The target was the PTS EIIA type-2 domain-containing protein from Desulfobotulus.

Target sequence: MKRISLQETAASLDLPVHTLERWIRQGRIPVVLMDNFCVFRQETLARWARQHNISFRIREKDGVCEGLFCSEGLGAALQRGSVMHHLQCEGKEDLLRQMVRGVPLLPQAMEGILLERLLEREAMVSTGVGRGIALPHPRVPLDNFPEKSCIITAFPQDPMDYGAIDGHRVFVFFLLLARDVKTHLHLLSRLSHCLRDEEVYGLLMEKPEKNTLLEMLVAKEKVFAGKQVNRP

Starting nanobody, numbered sequentially along the chain: QVQLQESGGGLVQAGGSLRLSCAASGSISSMNIMGWYRQAPGKQRELVAHSFRAGITFYADSVKGRFTISRDNAKNTVYLQMNSLKPEDTAVYYCNAVRFGSDSTIYDYWGQGTQVTVSS

All structures were computed, and each reported effect reflects a model's assessment of the predicted interface rather than a measurement.

## Trial 1: F100Y

The F100Y edit in the binder's CDR3 sharply decreased predicted affinity relative to the starting design. Phe100 had rested against target residues Leu214, Glu215 and Val218, whereas the tyrosine variant could not be placed reliably. The added hydroxyl may have been costly to bury against this largely nonpolar patch of helix.

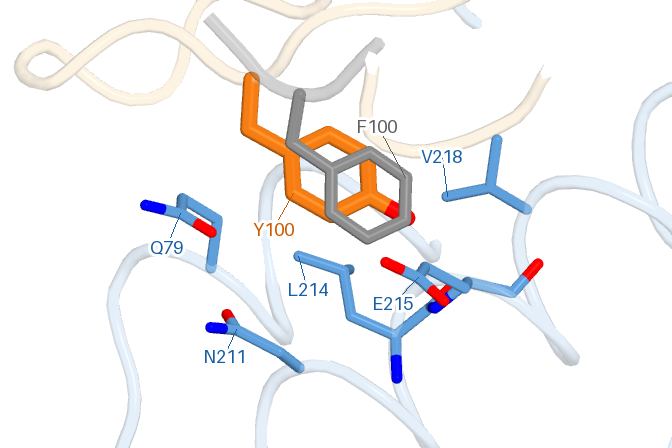
F100Y near target Leu214, Glu215 and Val218, with the old side chain in gray, the new one in orange and target residues in blue. In every panel, a dashed line is a polar contact in that particular model; the description keeps to bonds found in a majority of the models.

## Trial 2: F58Y

In CDR2, F58Y left predicted affinity essentially unchanged and was not retained. Tyr58 contacted target Glu199 and Met216, as Phe58 had, although the binder shifted and its framework residue Tyr37 reached target Lys222. This position appeared to accommodate a hydroxyl without profiting from it.

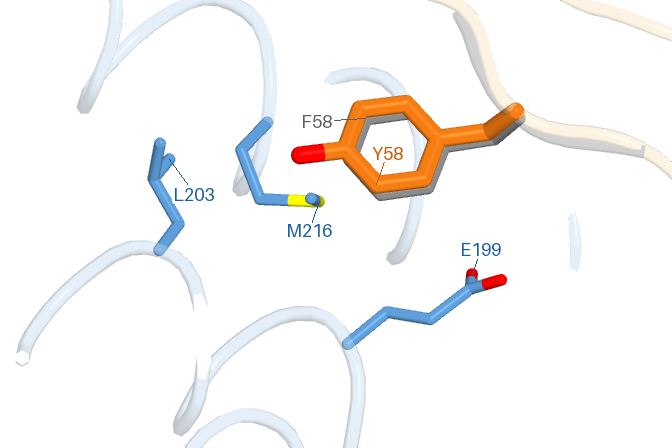
F58Y with target Glu199, Leu203 and Met216, the old binder superimposed on the new pose.

## Trial 3: I33N

The CDR1 edit I33N was predicted to weaken binding greatly, so the starting design remained the running best. Ile33 had lain across target Glu215, Val218 and Ala219. In a shifted pose, Asn33 touched only Glu215 and formed a hydrogen bond to its backbone. That bond apparently could not compensate for the loss of hydrophobic contact with Val218 and Ala219.

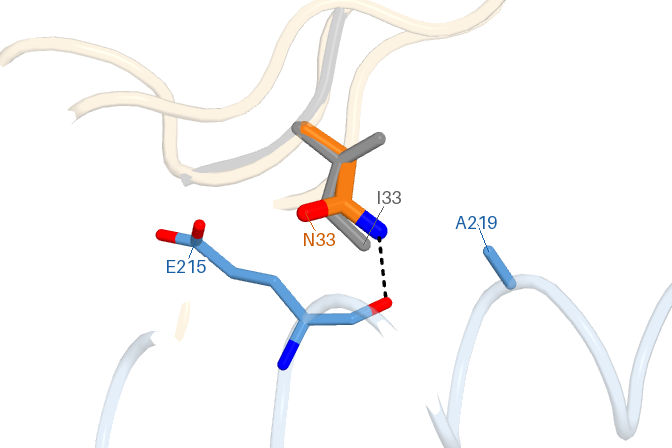
I33N with target Glu215 and Ala219, the old binder superimposed on the new pose.

## Trial 4: Y107E

With Y107E in CDR3, the binder outperformed the starting design in silico and became the running best. Neither Tyr107 nor Glu107 engaged the target consistently, so direct contacts did not explain the gain. An effect on loop conformation or overall charge was possible but untested.

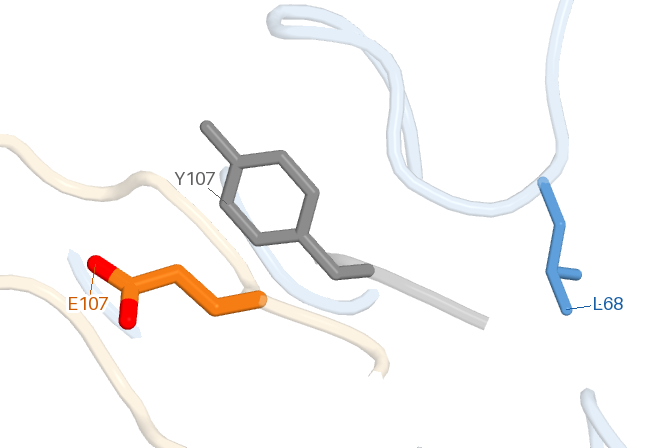
Y107E shown with target Leu68.

## Trial 5: F52Y

Predicted affinity decreased steeply when F52Y was introduced into CDR2, and the edit was discarded. Tyr52 kept the contacts of Phe52 with target Glu215, Met216 and Ala219. Elsewhere, however, binder Phe58 separated from target Met216, and binder Asn96 lost its hydrogen bond to target Lys222. Making room for the hydroxyl may therefore have disturbed the fit along this helix.

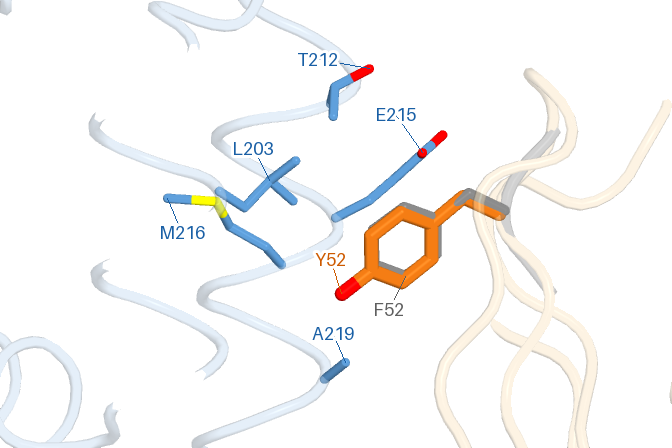
F52Y with target Glu215, Met216 and Ala219, the old binder superimposed on the new pose.

## Trial 6: S104A

The CDR3 edit S104A was predicted to strengthen binding and joined Y107E in the running best. Ser104 had touched only target Arg80, while Ala104 also met Ala76 and Gln79. A small nonpolar side chain probably settled more readily against this helical surface, since it had no hydroxyl requiring water or a hydrogen-bond partner.

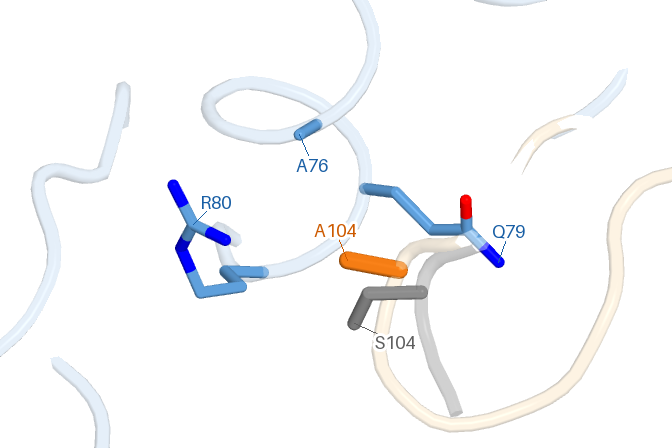
S104A with target Ala76, Gln79 and Arg80, the old binder superimposed on the new pose.

## Trial 7: F58L

F58L increased predicted affinity and was carried forward with Y107E and S104A. Leu58 preserved the contact of Phe58 with target Met216 but gave up the one with Glu199. Nearby in CDR2, binder Ala54 gained contact with target Thr212 and a backbone hydrogen bond to Glu215. The smaller hydrophobic side chain may have let the loop sit more snugly on the helix, in which case part of the benefit arose away from the edited residue.

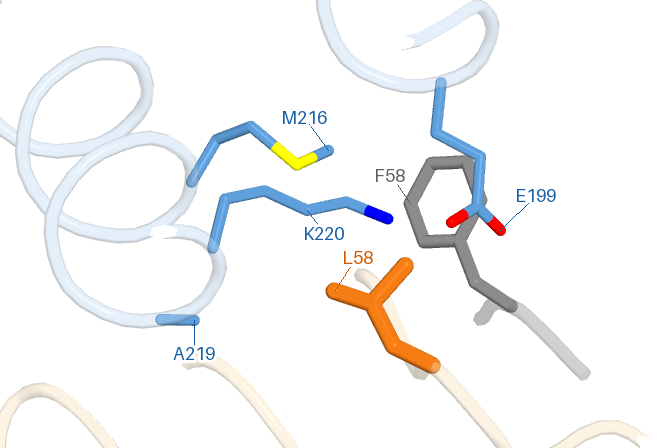
F58L beside target Glu199, Met216, Ala219 and Lys220.

## Trial 8: F52W

The F52W variant underperformed the running best by a wide margin in silico. Trp52 retained the contacts of phenylalanine with target Glu215, Met216 and Ala219 and extended to Leu203, but binder Leu58 lost its hold on target Met216. The bulkier indole seemed to reach farther at the expense of the surrounding CDR2 packing, and Phe52 was kept.

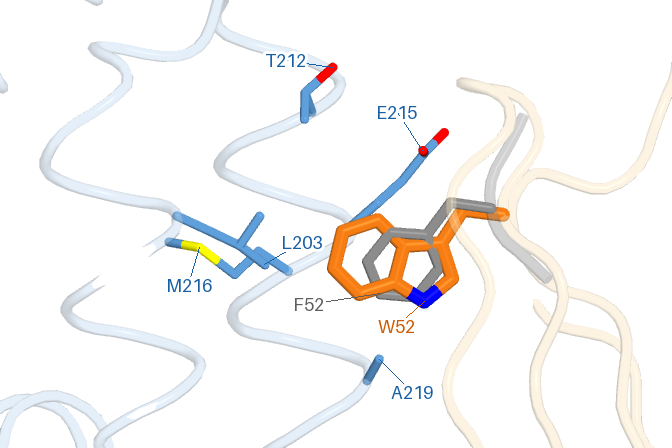
F52W among target Leu203, Thr212, Glu215, Met216 and Ala219.

## Trial 9: F52Y with Leu58 and Ala104

F52Y, now made on the running best containing Leu58 and Ala104, was again predicted to weaken binding severely. The ring still met target Glu215, Met216 and Ala219. Binder Arg53 acquired a backbone hydrogen bond to target Glu215, while binder Ala54 lost both its own bond to that residue and its contact with target Thr212. In both backgrounds, tyrosine disrupted other contacts, suggesting a site with little tolerance for the hydroxyl.

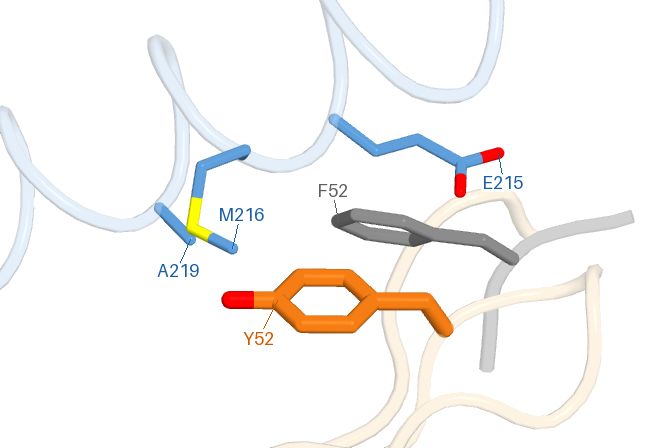
F52Y beside target Glu215, Met216 and Ala219.

## Trial 10: D108L

The CDR3 edit D108L caused a large decrease in predicted affinity and was dropped. In the running best, Asp108 lay against target Phe69 and formed a salt bridge with Lys222. The leucine variant yielded no dependable model of the complex. Although leucine could in principle suit an aromatic neighbour, it could not pair with the lysine's positive charge, which was the likely cause.

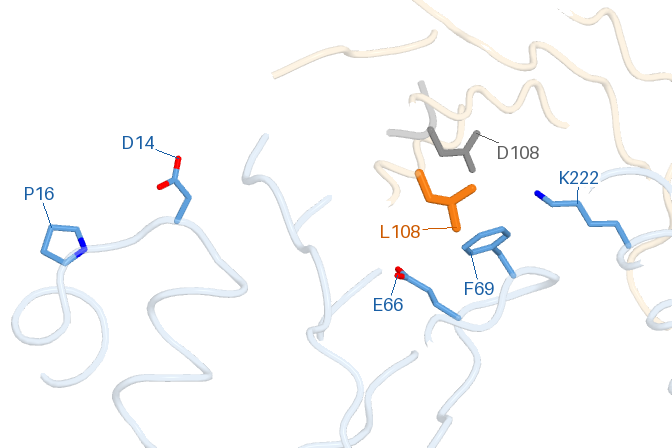
D108L with target Asp14, Pro16, Glu66, Phe69 and Lys222.

## Trial 11: A104R

A104R underperformed in silico, leaving alanine in the running best. Arg104 maintained contact with target Gln79 and Arg80 but lost the contact that Ala104 had made with Ala76. The long side chain may have fitted this spot less closely, and its positive charge may have been unfavorable beside Arg80.

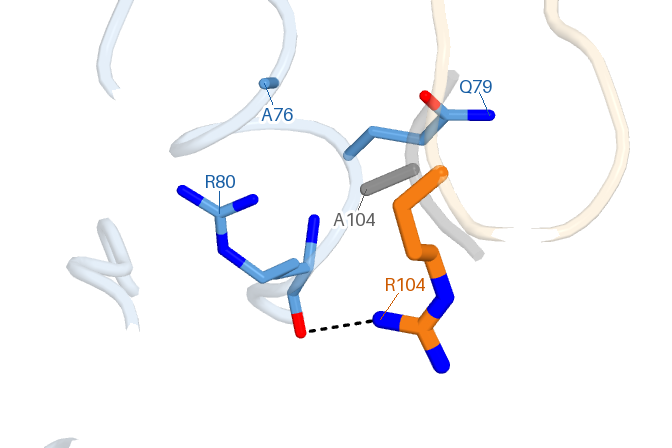
A104R beside target Ala76, Gln79 and Arg80.

## Trial 12: D108G

D108G was predicted to weaken binding substantially and was not adopted. In place of the aspartate's interactions with target Phe69 and Lys222, Gly108 only grazed Gln228. The binder shifted, and its Ile106 also parted from target Phe69. Loss of the salt bridge, perhaps compounded by the flexibility of glycine, appeared to loosen this stretch of CDR3.

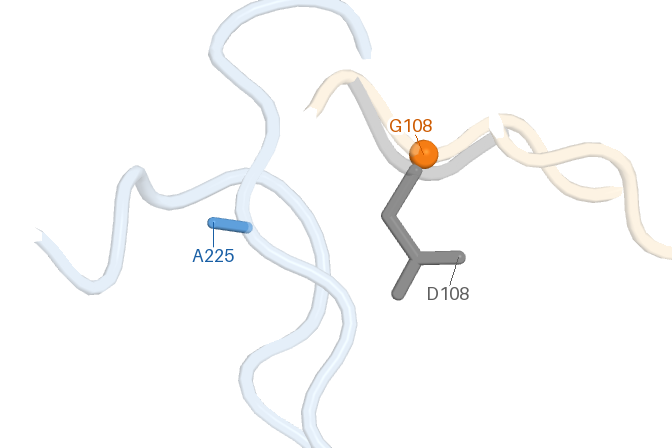
D108G with target Ala225, the old binder superimposed on the new pose.

## Trial 13: D108M

With D108M, predicted affinity fell far below that of the running best. The binding pose was too uncertain to assign contacts to Met108. Like leucine and glycine, methionine lacked the charge that had paired Asp108 with target Lys222, and similar results from such different residues supported the salt bridge as the common explanation.

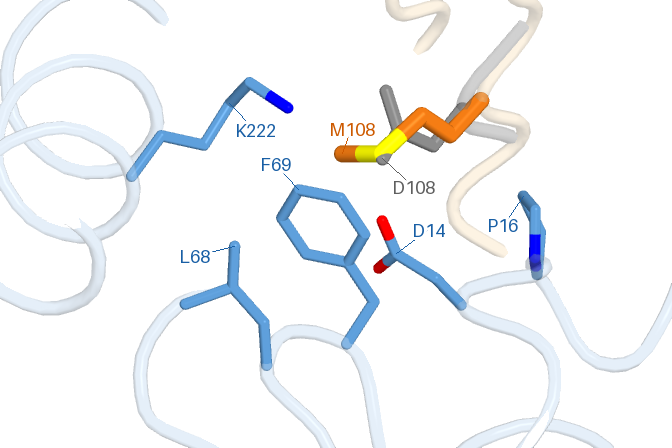
D108M with target Leu68, Phe69 and Lys222, the variant superimposed on the earlier design's pose.

## Trial 14: F52A

The F52A variant underperformed markedly in silico and was set aside. Ala52 reached only target Glu215, forfeiting the ring's contacts with Met216 and Ala219. As the pose moved, binder Ile56 met target Met216 and binder Leu58 met target Lys220. These new contacts were apparently a poor substitute for the broad nonpolar face of phenylalanine.

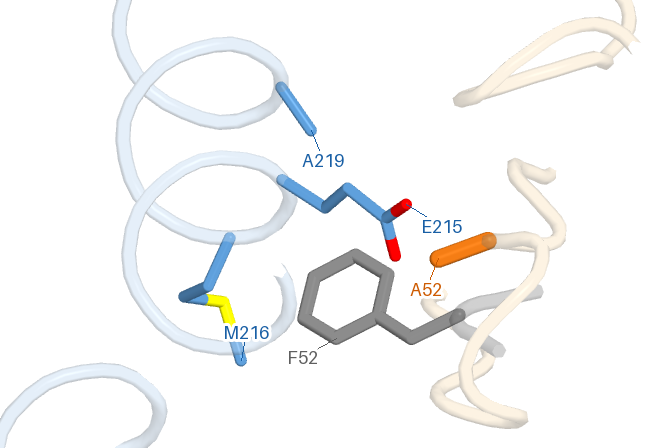
F52A beside target Glu215, Met216 and Ala219.

## Trial 15: F52R

F52R strongly decreased predicted affinity, and the running best was unchanged. Whereas Phe52 had covered target Glu215, Met216 and Ala219, no reliable bound arrangement emerged with Arg52. Any attraction to Glu215 was presumably outweighed by placing a long, charged side chain over the nonpolar Met216 and Ala219.

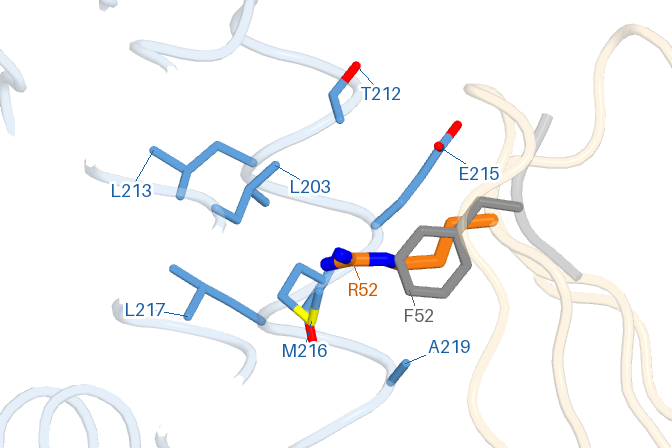
F52R with target Glu215, Met216 and Ala219, the variant superimposed on the earlier design's pose.

## Trial 16: L58D

L58D was predicted to weaken binding, so Leu58 was retained. The leucine's contact with target Met216 disappeared, and Asp58 lay close to the similarly charged target Glu199. Lost hydrophobic packing and electrostatic repulsion probably both contributed, although this edit could not separate them.

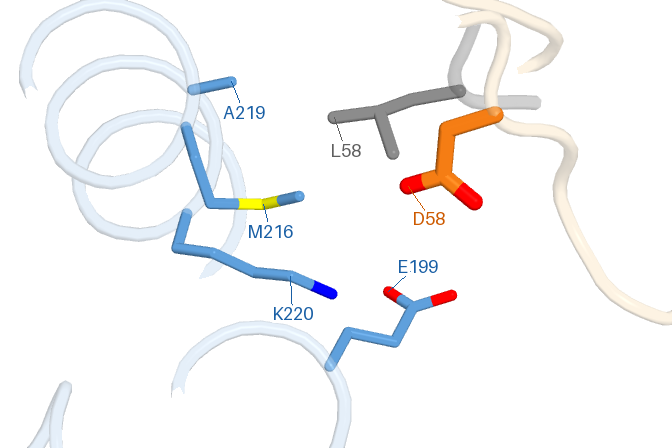
L58D beside target Glu199, Met216, Ala219 and Lys220.

## The resulting design and the target's preferences

The best design overall combined F58L, S104A and Y107E, and its predicted affinity was far higher than that of the starting nanobody. Its interface was modelled with confidence.

Final sequence: QVQLQESGGGLVQAGGSLRLSCAASGSISSMNIMGWYRQAPGKQRELVAHSFRAGITLYADSVKGRFTISRDNAKNTVYLQMNSLKPEDTAVYYCNAVRFGSDATIEDYWGQGTQVTVSS

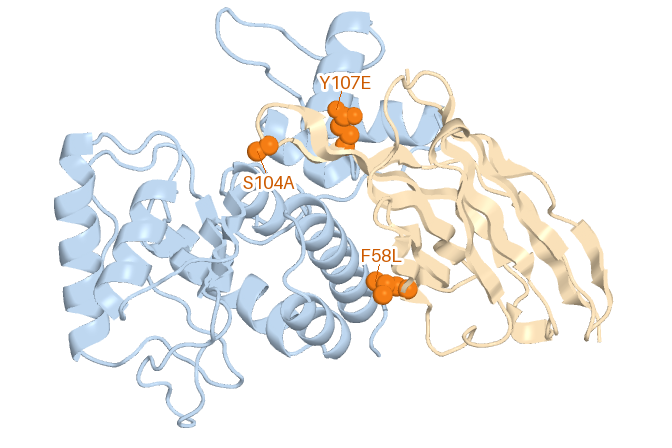
The whole final complex, with the target in pale blue, the binder in pale orange and the side chains changed by F58L, S104A and Y107E as orange spheres.

The predictions favored a binder that covered the target helix from Leu214 to Ala219 with closely fitted hydrophobic side chains, chiefly Ile33, Phe52 and Phe100. At binder position 52, phenylalanine far surpassed larger, smaller, hydroxylated and charged replacements. The more polar Asn33 and Tyr100 were likewise strongly disfavored. Position 58 was more permissive, with leucine preferred against target Met216, either phenylalanine or tyrosine tolerated, and aspartate best avoided near target Glu199.

Beyond that patch, the predictions favored a negative charge at binder position 108, where aspartate paired with target Lys222 and every uncharged replacement tested fared much worse. A small nonpolar residue at binder position 104 suited target Ala76, Gln79 and Arg80 better than serine or arginine did. Glutamate was preferred to tyrosine at position 107, for reasons the contacts did not reveal. Binder Gly101, whose backbone bonded to target Gln79, and Ile106, which lay against target Phe69, Gly75 and Val218, also belonged to the interface but were never varied. Overall, the predictions favored preserving the central hydrophobic residues and the salt bridge, while using smaller nonpolar side chains at the flanking positions 58 and 104.